Designing an antibody against the sulfur carrier protein ThiS

How does an antibody hold a surface that mixes grease, charge and bare backbone? This site on the bacterial sulfur carrier protein ThiS has all three: exposed leucines and isoleucines, a few lysines and a glutamate, and a C-terminal run of glycines with no side chains to grip.

The target sequence is: MTLTVNGEPHPWREGLTVAALLEEKTFSFPLKIVLVNKRLVKKGEQSATLLEDGDVVEVVHLIGGG

The starting antibody variable domains are: VH: EVQLVESGGGLVQPGGSLKLSCAASGFIDDDNWYHWVRQASGKGLEWVGRIMSKAVGYATAYAASMRGRLTISRDDSKNTAFLQMNSLKSDDTAMYYCVIKEGVEYNQWGQGTLVTVSS VL: DIVMTQSPLSLSVTPGEPASISCRSSQSLQVGPYLSLLEWYLQKPGQSPQPLIYLSSKRTSGVPDRFSGSGSGTDFTLKIIRVEAEDAGTYYCMQTAGLTSTFGQGTRLEIK

Folding the sequences together gives this model.
């Protein structure tokens, strides 16, 4: 049971949230755009947004002009 | 909601300096960036620069036309950003806006503070 | 800095008619496979600019659905399906993809 993060497989488990995923991936840059199945997941939603088996997650770090 | 109030504008002679302030109030996420944007009378918007959050070392960037004459700083204990401008020229005359951005979806503008550079 | 070019620079539209504003960047604004870091703003006369669109196509909270953004890479469009009198003002695109940000030169929309 896996999901995809930036094109790479990641283990999925029941109860996994977007916030927990970001912590597990140790993304070091604090400003991120997070998409789940092409849908934006806003920062305020991430701790309550559950991931499902087979989800496609894309994380883009904001390092430019903002 | 965040409210922004700019201050420190006024009349200054060419070659002079000014320090603008942007006081933020309300609920403020600790992962915010402050931007400065200016607009000369009857002209378009011009991005001046920004300062990132503490988490990314308060990194700054400046528009090429302004580089070397500006310093953006912030004091998180006062929820305030600053724009120090040096070697002012008449074409720096503009309304200066402060903008706070949080994430990709939230941005809030102040009402601006007018800077006039004239002898 | 990335150059942003808007067209037209001015247009006059009858109420209820559509309006379309183009924005072109000198470099790609794409981040990831389908996101573009492009914003649209409206500045009504005598006011601070207000955000309309972020990520090239997403409406900011409170923005009417008659506004839509589209495009990717270097070519972007803001459309207003049926222009209303309150839509008058100057529209700006802004890129946030580069180390610095830059605005387009603005498009003044007048309502006949």
């Amino acid at each position: 049971m896996t999901l995809t993060v930036n094109g790479e497989p990641h283990p999925w488990r029941e109860g996994l949230t977007v916030a927990a995923l970001l912590e597990e991936k140790t993304f070091s840059f604090p400003l991120k755009i997070v998409l789940v199945n092409k849908r934006l997941v806003k920062k305020g939603e991430q701790s309550a947004t559950l991931l499902e088996d087979g989800d496609v997650v894309e994380v883009v770090h904001l390092i430019g002009g903002g | 909601e965040v409210q922004l109030v700019e201050s420190g504008g006024g009349l200054v002679q060419p070659g002079g300096s000014l320090k603008l302030s942007c006081a933020a109030s309300g609920f403020i996420d600790d992962d915010n960036w402050y931007h400065w944007v200016r607009q000369a009378s009857g002209k378009g918007l011009e991005w001046v620069g920004r300062i990132m959050s503490k988490a990314v070392g308060y990194a700054t960037a400046y528009a090429a036309s302004m580089r070397g004459r500006l310093t953006i700083s912030r004091d998180d204990s006062k929820n305030t950003a600053f724009l120090q401008m040096n070697s002012l020229k008449s074409d720096d005359t503009a309304m200066y806006y402060c903008v706070i951005k949080e994430g990709v979806e939230y941005n809030q503008w102040g009402q601006g503070t007018l800077v006039t550079v004239s002898s | 800095d990335i150059v942003m070019t808007q067209s037209p620079l001015s247009l006059s539209v009858t109420p209820g008619e559509p309006a379309s504003i183009s924005c072109r960047s000198s470099q790609s604004l794409q981040v990831g496979p389908y996101l573009s870091l492009l914003e649209w703003y409206l500045q009504k006369p005598g006011q601070s600019p207000q955000p309309l669109i972020y990520l090239s196509s997403k409406r900011t909270s409170g923005v009417p659905d008659r506004f839509s953004g589209s495009g990717s890479g270097t070519d972007f469009t803001l459309k207003i399906i049926r222009v209303e009198a309150e839509d008058a003002g100057t529209y700006y695109c802004m890129q946030t993809a580069g180390l610095t940000s830059t605005f387009g030169q603005g498009t003044r929309l007048e309502i006949k």

Numbering runs sequentially along each chain and follows no antibody scheme. Antibody residues are marked heavy or light, and unmarked ones belong to ThiS. Structures and binding outcomes here all come from prediction, not measurement. Each design is built on and compared with the reference, the best design so far.

We begin with heavy Trp33Ile and heavy Glu105Asp. The tryptophan lies against Leu31, Leu62, Gly65 and Gly66, and the glutamate against Lys42. Predicted affinity is higher, and this design becomes the reference. The isoleucine retains only Gly65, but heavy Met52 reaches Gly64 and the aspartate forms a salt bridge with Lys42. The shorter acid may place its charge better, although the two substitutions cannot be judged separately.

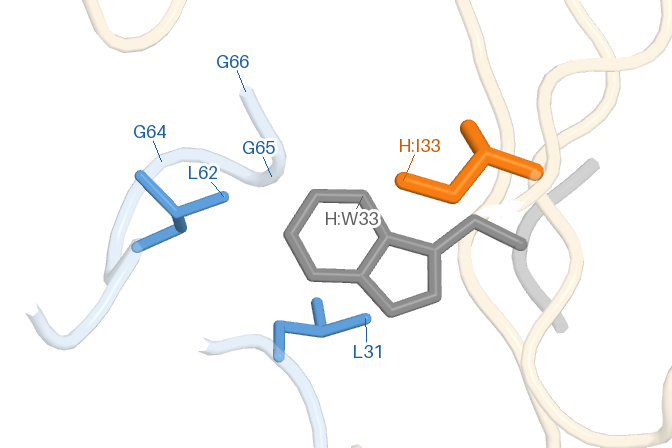
Heavy Trp33Ile near Leu31, Leu62 and Gly64 to Gly66, with the old side chain gray, the new one orange and the target blue. In every panel, a dashed line is a polar contact in that particular model; only those that persist from model to model count as bonds in the text.

Light Val31Trp and light Pro33Arg alter CDR-L1, where the valine rests on Val60 and the proline on Glu58. The pair gives a far lower predicted affinity. Tryptophan still meets Val60, but arginine only grazes Glu58, and light Tyr34 and light Leu35 lose hydrophobic contacts. Added bulk or the missing proline may disturb the loop.

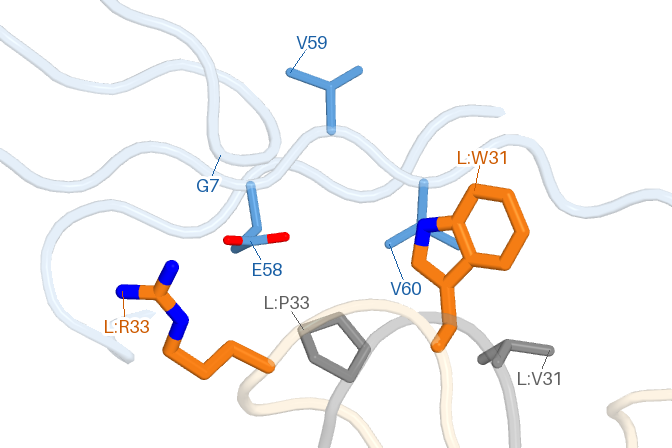
Light Val31Trp and light Pro33Arg beside Glu58, Val59 and Val60.

Next come heavy Val56Phe and heavy Lys101Thr. The valine covers Phe29 and Pro30, while the lysine just brushes Gly66. Predicted affinity comes out lower. The phenylalanine extends to Leu31, yet the Lys42 salt bridge disappears, as does packing on Gly64 and Gly65. These losses plausibly outweigh the local gain.

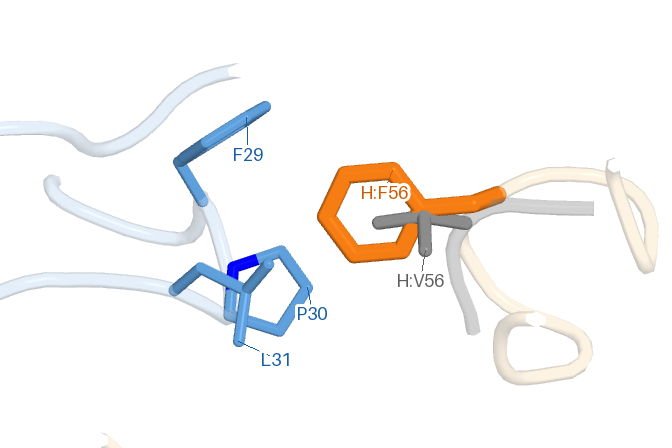
Heavy Val56Phe with Phe29, Pro30 and Leu31.

Another design combines heavy Arg50Glu, light Tyr34Phe and light Tyr54His. The arginine hydrogen-bonds to the Gly64 backbone, light Tyr34 lies on Leu35, Lys38 and Glu58, and light Tyr54 on Leu40. Here predicted affinity is far lower. No reliable binding arrangement emerges, so contacts cannot explain the result. One suspect is the charge reversal, since glutamate cannot donate a hydrogen bond as arginine does.

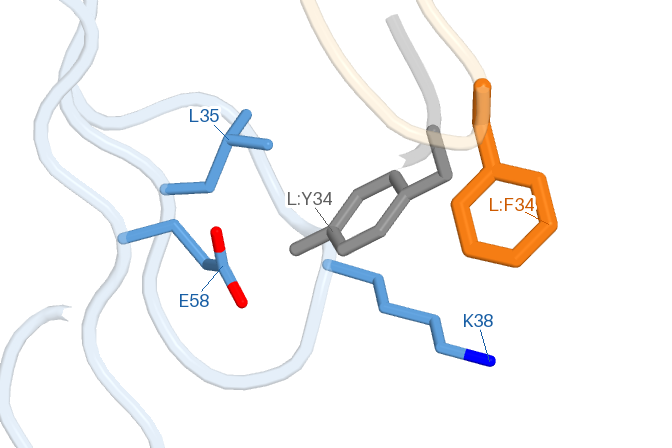
Light Tyr34Phe with Leu35, Lys38 and Glu58.

Consider heavy Asp31Asn, light Leu35Phe and light Ser101Tyr. The aspartate pairs with Lys43, the leucine touches target Ile33 and Leu35, and the serine has no consistent partner. The result is lower predicted affinity. The antibody shifts on the target: asparagine hydrogen-bonds to the Ser28 backbone and meets Pro30, phenylalanine keeps the leucine's partners, and tyrosine skims Leu31. Losing the salt bridges to Lys42 and Lys43 in this new position may contribute.

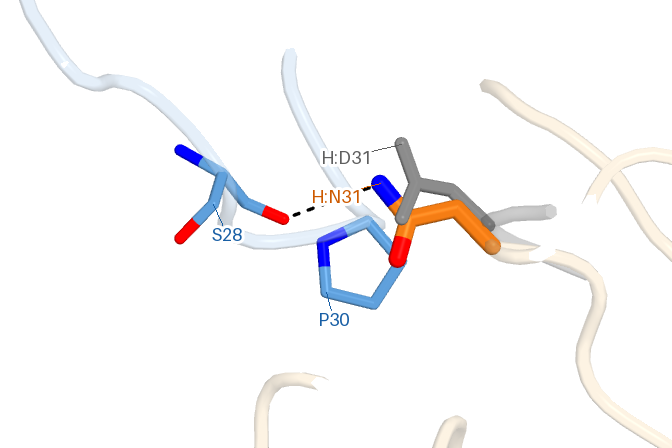
Heavy Asp31Asn near Ser28 and Pro30, with the old binder laid onto the new pose.

Heavy Asp29Tyr and heavy Asp31Glu replace the acids paired with Lys43, while light Gly32Phe replaces a glycine at the edge of Val60. Predicted affinity is essentially unchanged, so the reference stays. Glutamate preserves its salt bridge, whereas tyrosine finds no lasting partner. Phenylalanine spreads over Ile33, Leu35, Glu58 and Val60, but light Tyr34 and light Leu35 give up contacts there. The ring seems to take over its neighbors' work more than add to it.

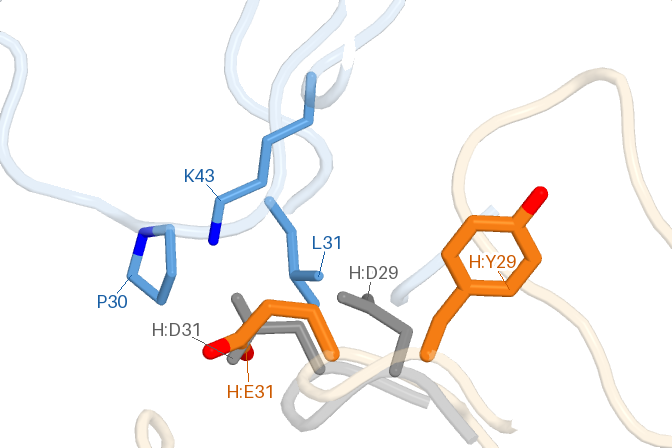
Heavy Asp31Glu and heavy Asp29Tyr with Pro30, Leu31 and Lys43.

With light Tyr54Phe and light Gly98Arg, the old residues are a framework tyrosine on Leu40 and a glycine that hardly reaches Gly64. Predicted affinity stays about level, and neither substitution is kept. Phenylalanine still covers Leu40, suggesting that the hydroxyl is dispensable, while arginine remains as marginal as the glycine.

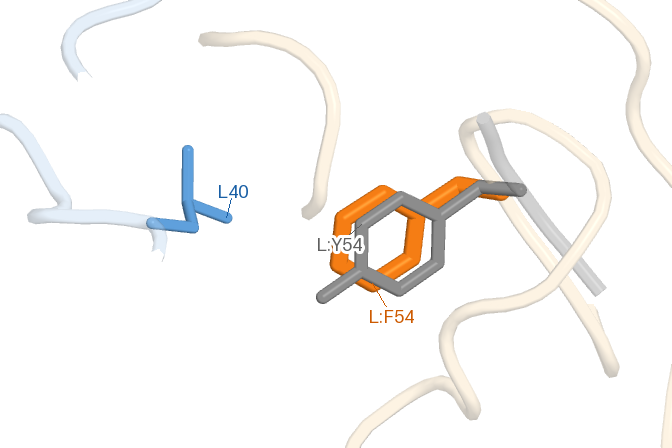
Light Tyr54Phe beside Leu40.

Now take heavy Asp31Asn with light Gly32His and light Lys58Tyr. The aspartate pairs with Lys43, the glycine grazes Val60, and the lysine grazes Lys38. This combination has higher predicted affinity and becomes the reference. Histidine lies on Leu35, Glu58 and Val60 and hydrogen-bonds to Glu58. Tyrosine joins light Leu55 on Leu40, asparagine settles on Pro30, and light Thr96 bonds to the Gly66 backbone. The added packing and hydrogen bonds probably outweigh the loss of the salt bridges from heavy positions 31 and 105, though no one substitution can take the credit.

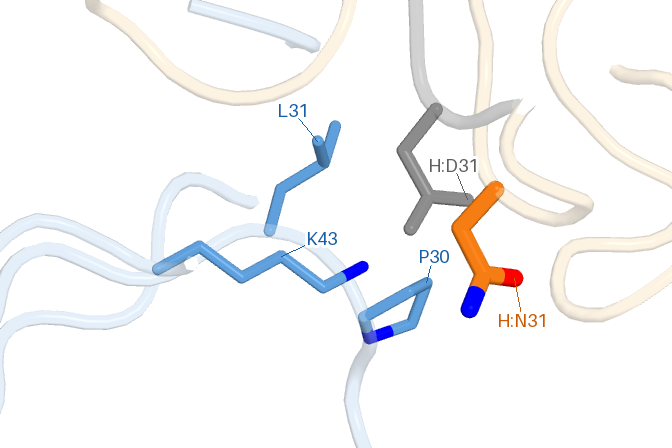
Heavy Asp31Asn with Pro30, Leu31 and Lys43.

Heavy Asp29Leu, light Tyr54Asp and light Leu55Phe follow. The aspartate pairs with Lys43, the tyrosine touches Leu40, and the leucine touches Ile33 and Leu40. Together they leave predicted affinity far lower. Phenylalanine keeps the leucine's partners, but the other new side chains lose hold of the target, although heavy Glu102 picks up Lys43. A carboxylate is probably a poor replacement for a ring against nonpolar Leu40.

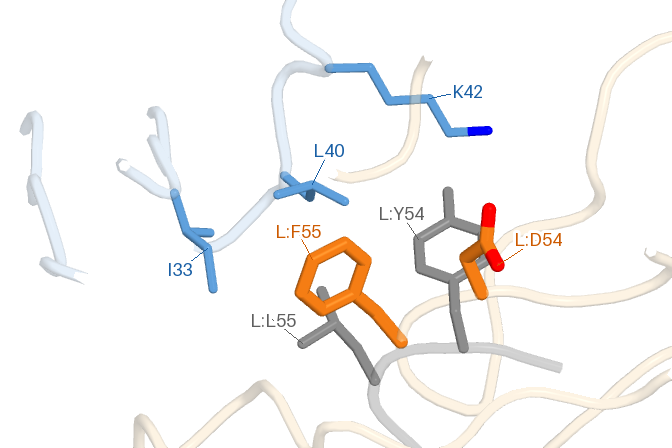
Light Leu55Phe and light Tyr54Asp near Ile33, Leu40 and Lys42.

In the design with heavy Val104Asn, light Val31Pro and light Tyr58Thr, the outgoing tyrosine lies on Leu40. The heavy valine loosely meets Ile33 and Leu62, and the light valine Ile33 and Val60. Predicted affinity proves far lower. Asparagine bonds to the Lys32 backbone and proline rests on Val60, but threonine scarcely reaches Leu40. Light Tyr54 also leaves Leu40, and light His32 loses packing on Leu35 and Glu58. Uncovering these surfaces likely costs more than the new contacts return.

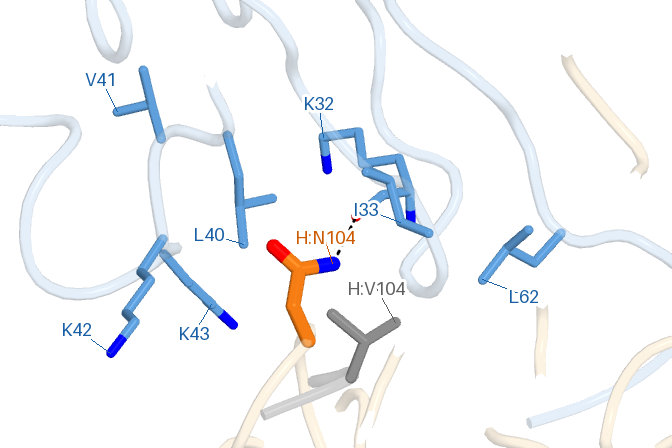
Heavy Val104Asn among Lys32, Ile33, Leu40 to Lys43 and Leu62.

Heavy Gly103Ser is a lone substitution in CDR-H3, at a glycine with no regular target contact. Predicted affinity is higher with serine, and the design becomes the reference. Serine rests against Lys43, heavy Ile33 gains Pro30, and heavy Met52 gains Phe29 and Pro30, while light His32 leaves Val60. Because serine allows fewer backbone conformations than glycine, it may steady the loop as well as add contact.

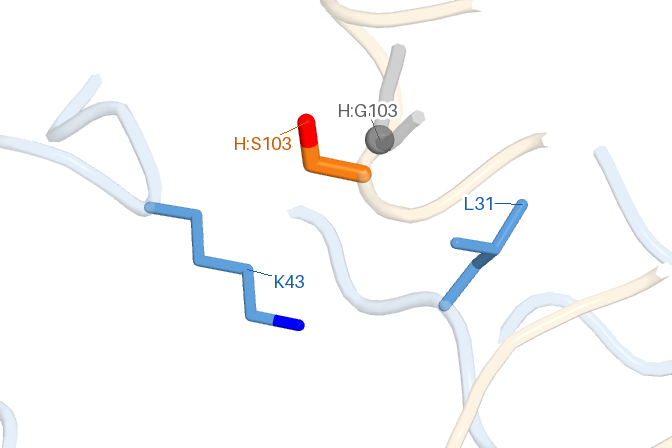
Heavy Gly103Ser with Leu31 and Lys43.

Then come heavy Lys101Leu, heavy Val104Tyr and light Tyr58Trp. The lysine lies along Leu31 and bonds to the Gly66 backbone, the valine skirts Leu31 to Ile33 and Leu62, and the tyrosine covers Leu40. These substitutions give far lower predicted affinity. The antibody moves, with both new rings on Leu40, the new tyrosine also on Ile33, and the leucine without a steady partner. Heavy Ile33 loses Pro30 and Gly65, so crowding near Leu40 may be displacing contacts elsewhere.

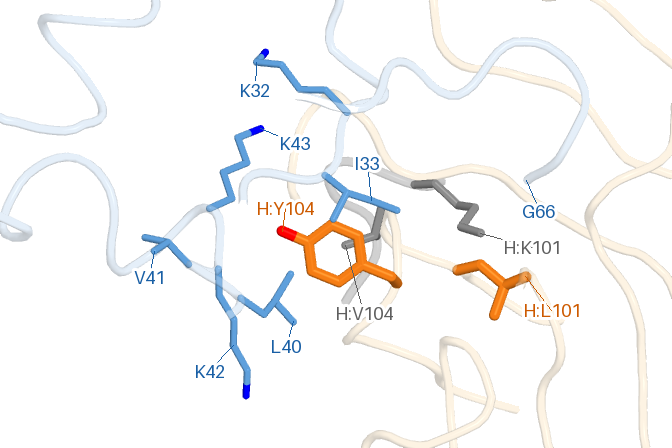
Heavy Val104Tyr and heavy Lys101Leu with Lys32, Ile33, Leu40 to Lys43 and Gly66.

Heavy Met52Lys and light Leu35Phe replace a methionine touching Phe29, Pro30 and Gly65 and a leucine touching target Leu35. For this pair, predicted affinity is far lower. Lysine hydrogen-bonds to the backbone of Ile63 and Gly64, and phenylalanine meets Ile33 and Leu35, while light His32 loses Leu35. Bonds to a flexible tail may not repay the packing lost on Phe29 and Pro30, though the phenylalanine could share the blame.

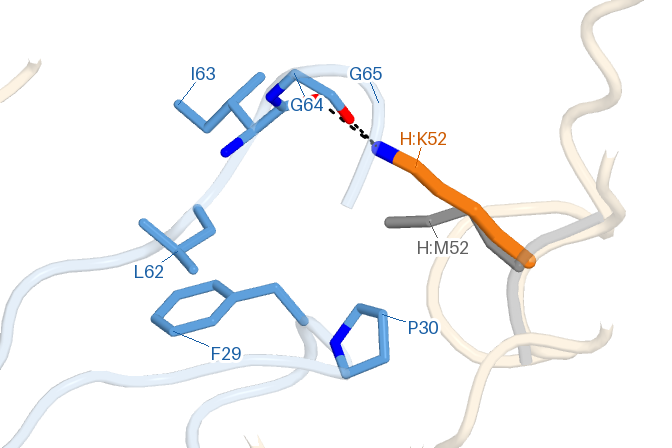
Heavy Met52Lys with Phe29, Pro30 and Leu62 to Gly65.

Light Tyr54Ala, made alone, removes a ring that rests on Leu40. Predicted affinity is lower without it. Alanine makes no steady contact, and a new hydrogen bond from the light Arg59 backbone to Lys42 evidently does not compensate. Set beside the tolerated phenylalanine, this suggests that the ring's nonpolar surface is what counts.

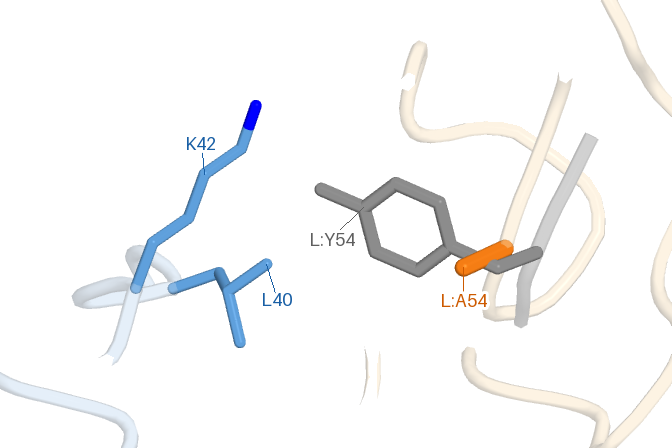
Light Tyr54Ala near Leu40 and Lys42.

Heavy Lys101Arg exchanges the lysine that touches Leu31 and bonds to the Gly66 backbone. Predicted affinity hardly changes, and the lysine stays. Arginine lies against both residues without that hydrogen bond, so a long, basic side chain may matter more than the particular bond.

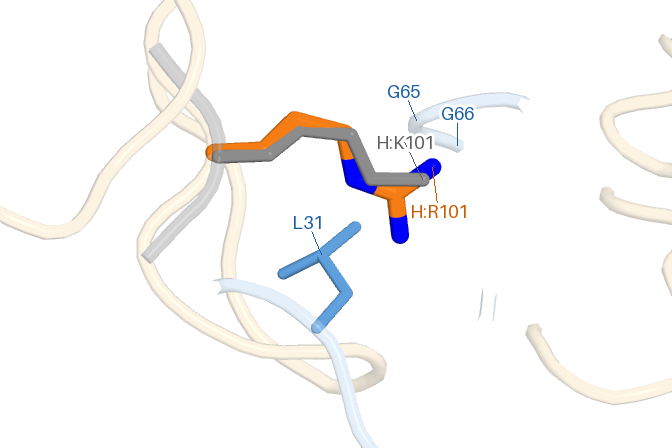
Heavy Lys101Arg with Leu31, Gly65 and Gly66.

The best design overall carries heavy Asp31Asn, Trp33Ile, Gly103Ser and Glu105Asp, with light Gly32His and Lys58Tyr. Its predicted affinity is far higher than that of the starting antibody, though confidence in its modelled interface is only moderate.

Its sequence is: VH: EVQLVESGGGLVQPGGSLKLSCAASGFIDDNNIYHWVRQASGKGLEWVGRIMSKAVGYATAYAASMRGRLTISRDDSKNTAFLQMNSLKSDDTAMYYCVIKESVDYNQWGQGTLVTVSS VL: DIVMTQSPLSLSVTPGEPASISCRSSQSLQVHPYLSLLEWYLQKPGQSPQPLIYLSSYRTSGVPDRFSGSGSGTDFTLKIIRVEAEDAGTYYCMQTAGLTSTFGQGTRLEIK

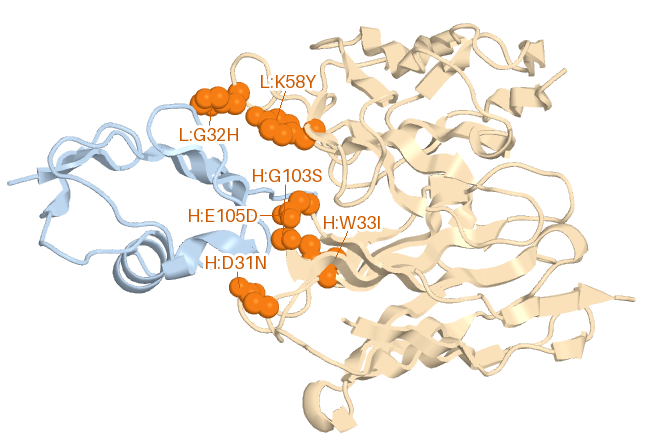
The whole final complex, with ThiS pale blue, the antibody pale orange and side chains that differ from the start as orange spheres.

For this target, the predictions favor covering Leu40 with aromatic rings at light 54 and 58, supported by light Leu55. The ring at light 54 is the best-supported requirement, because it was also removed on its own. They favor moderate-sized nonpolar side chains at heavy 33, 52 and 56 around Phe29 and Pro30, leucines at light 35 and 37 against target Leu35 and Leu62, and a ring at light 32 that can hydrogen-bond to Glu58. Heavy Asp29 and heavy Ser103 meet Lys43, heavy Asp105 lies beside Lys42, and light Thr96 and a long, basic residue at heavy 101 hold the tail at Gly66.

The predictions disfavor small or charged replacements for the rings on Leu40. Less certainly, since these came in combinations, they disfavor a charge at heavy 52, an acid at heavy 50, and extra bulk at heavy 56 and 104 or light 31 and 35. A new contact is expected to help only when it gains more than the surrounding interface gives up.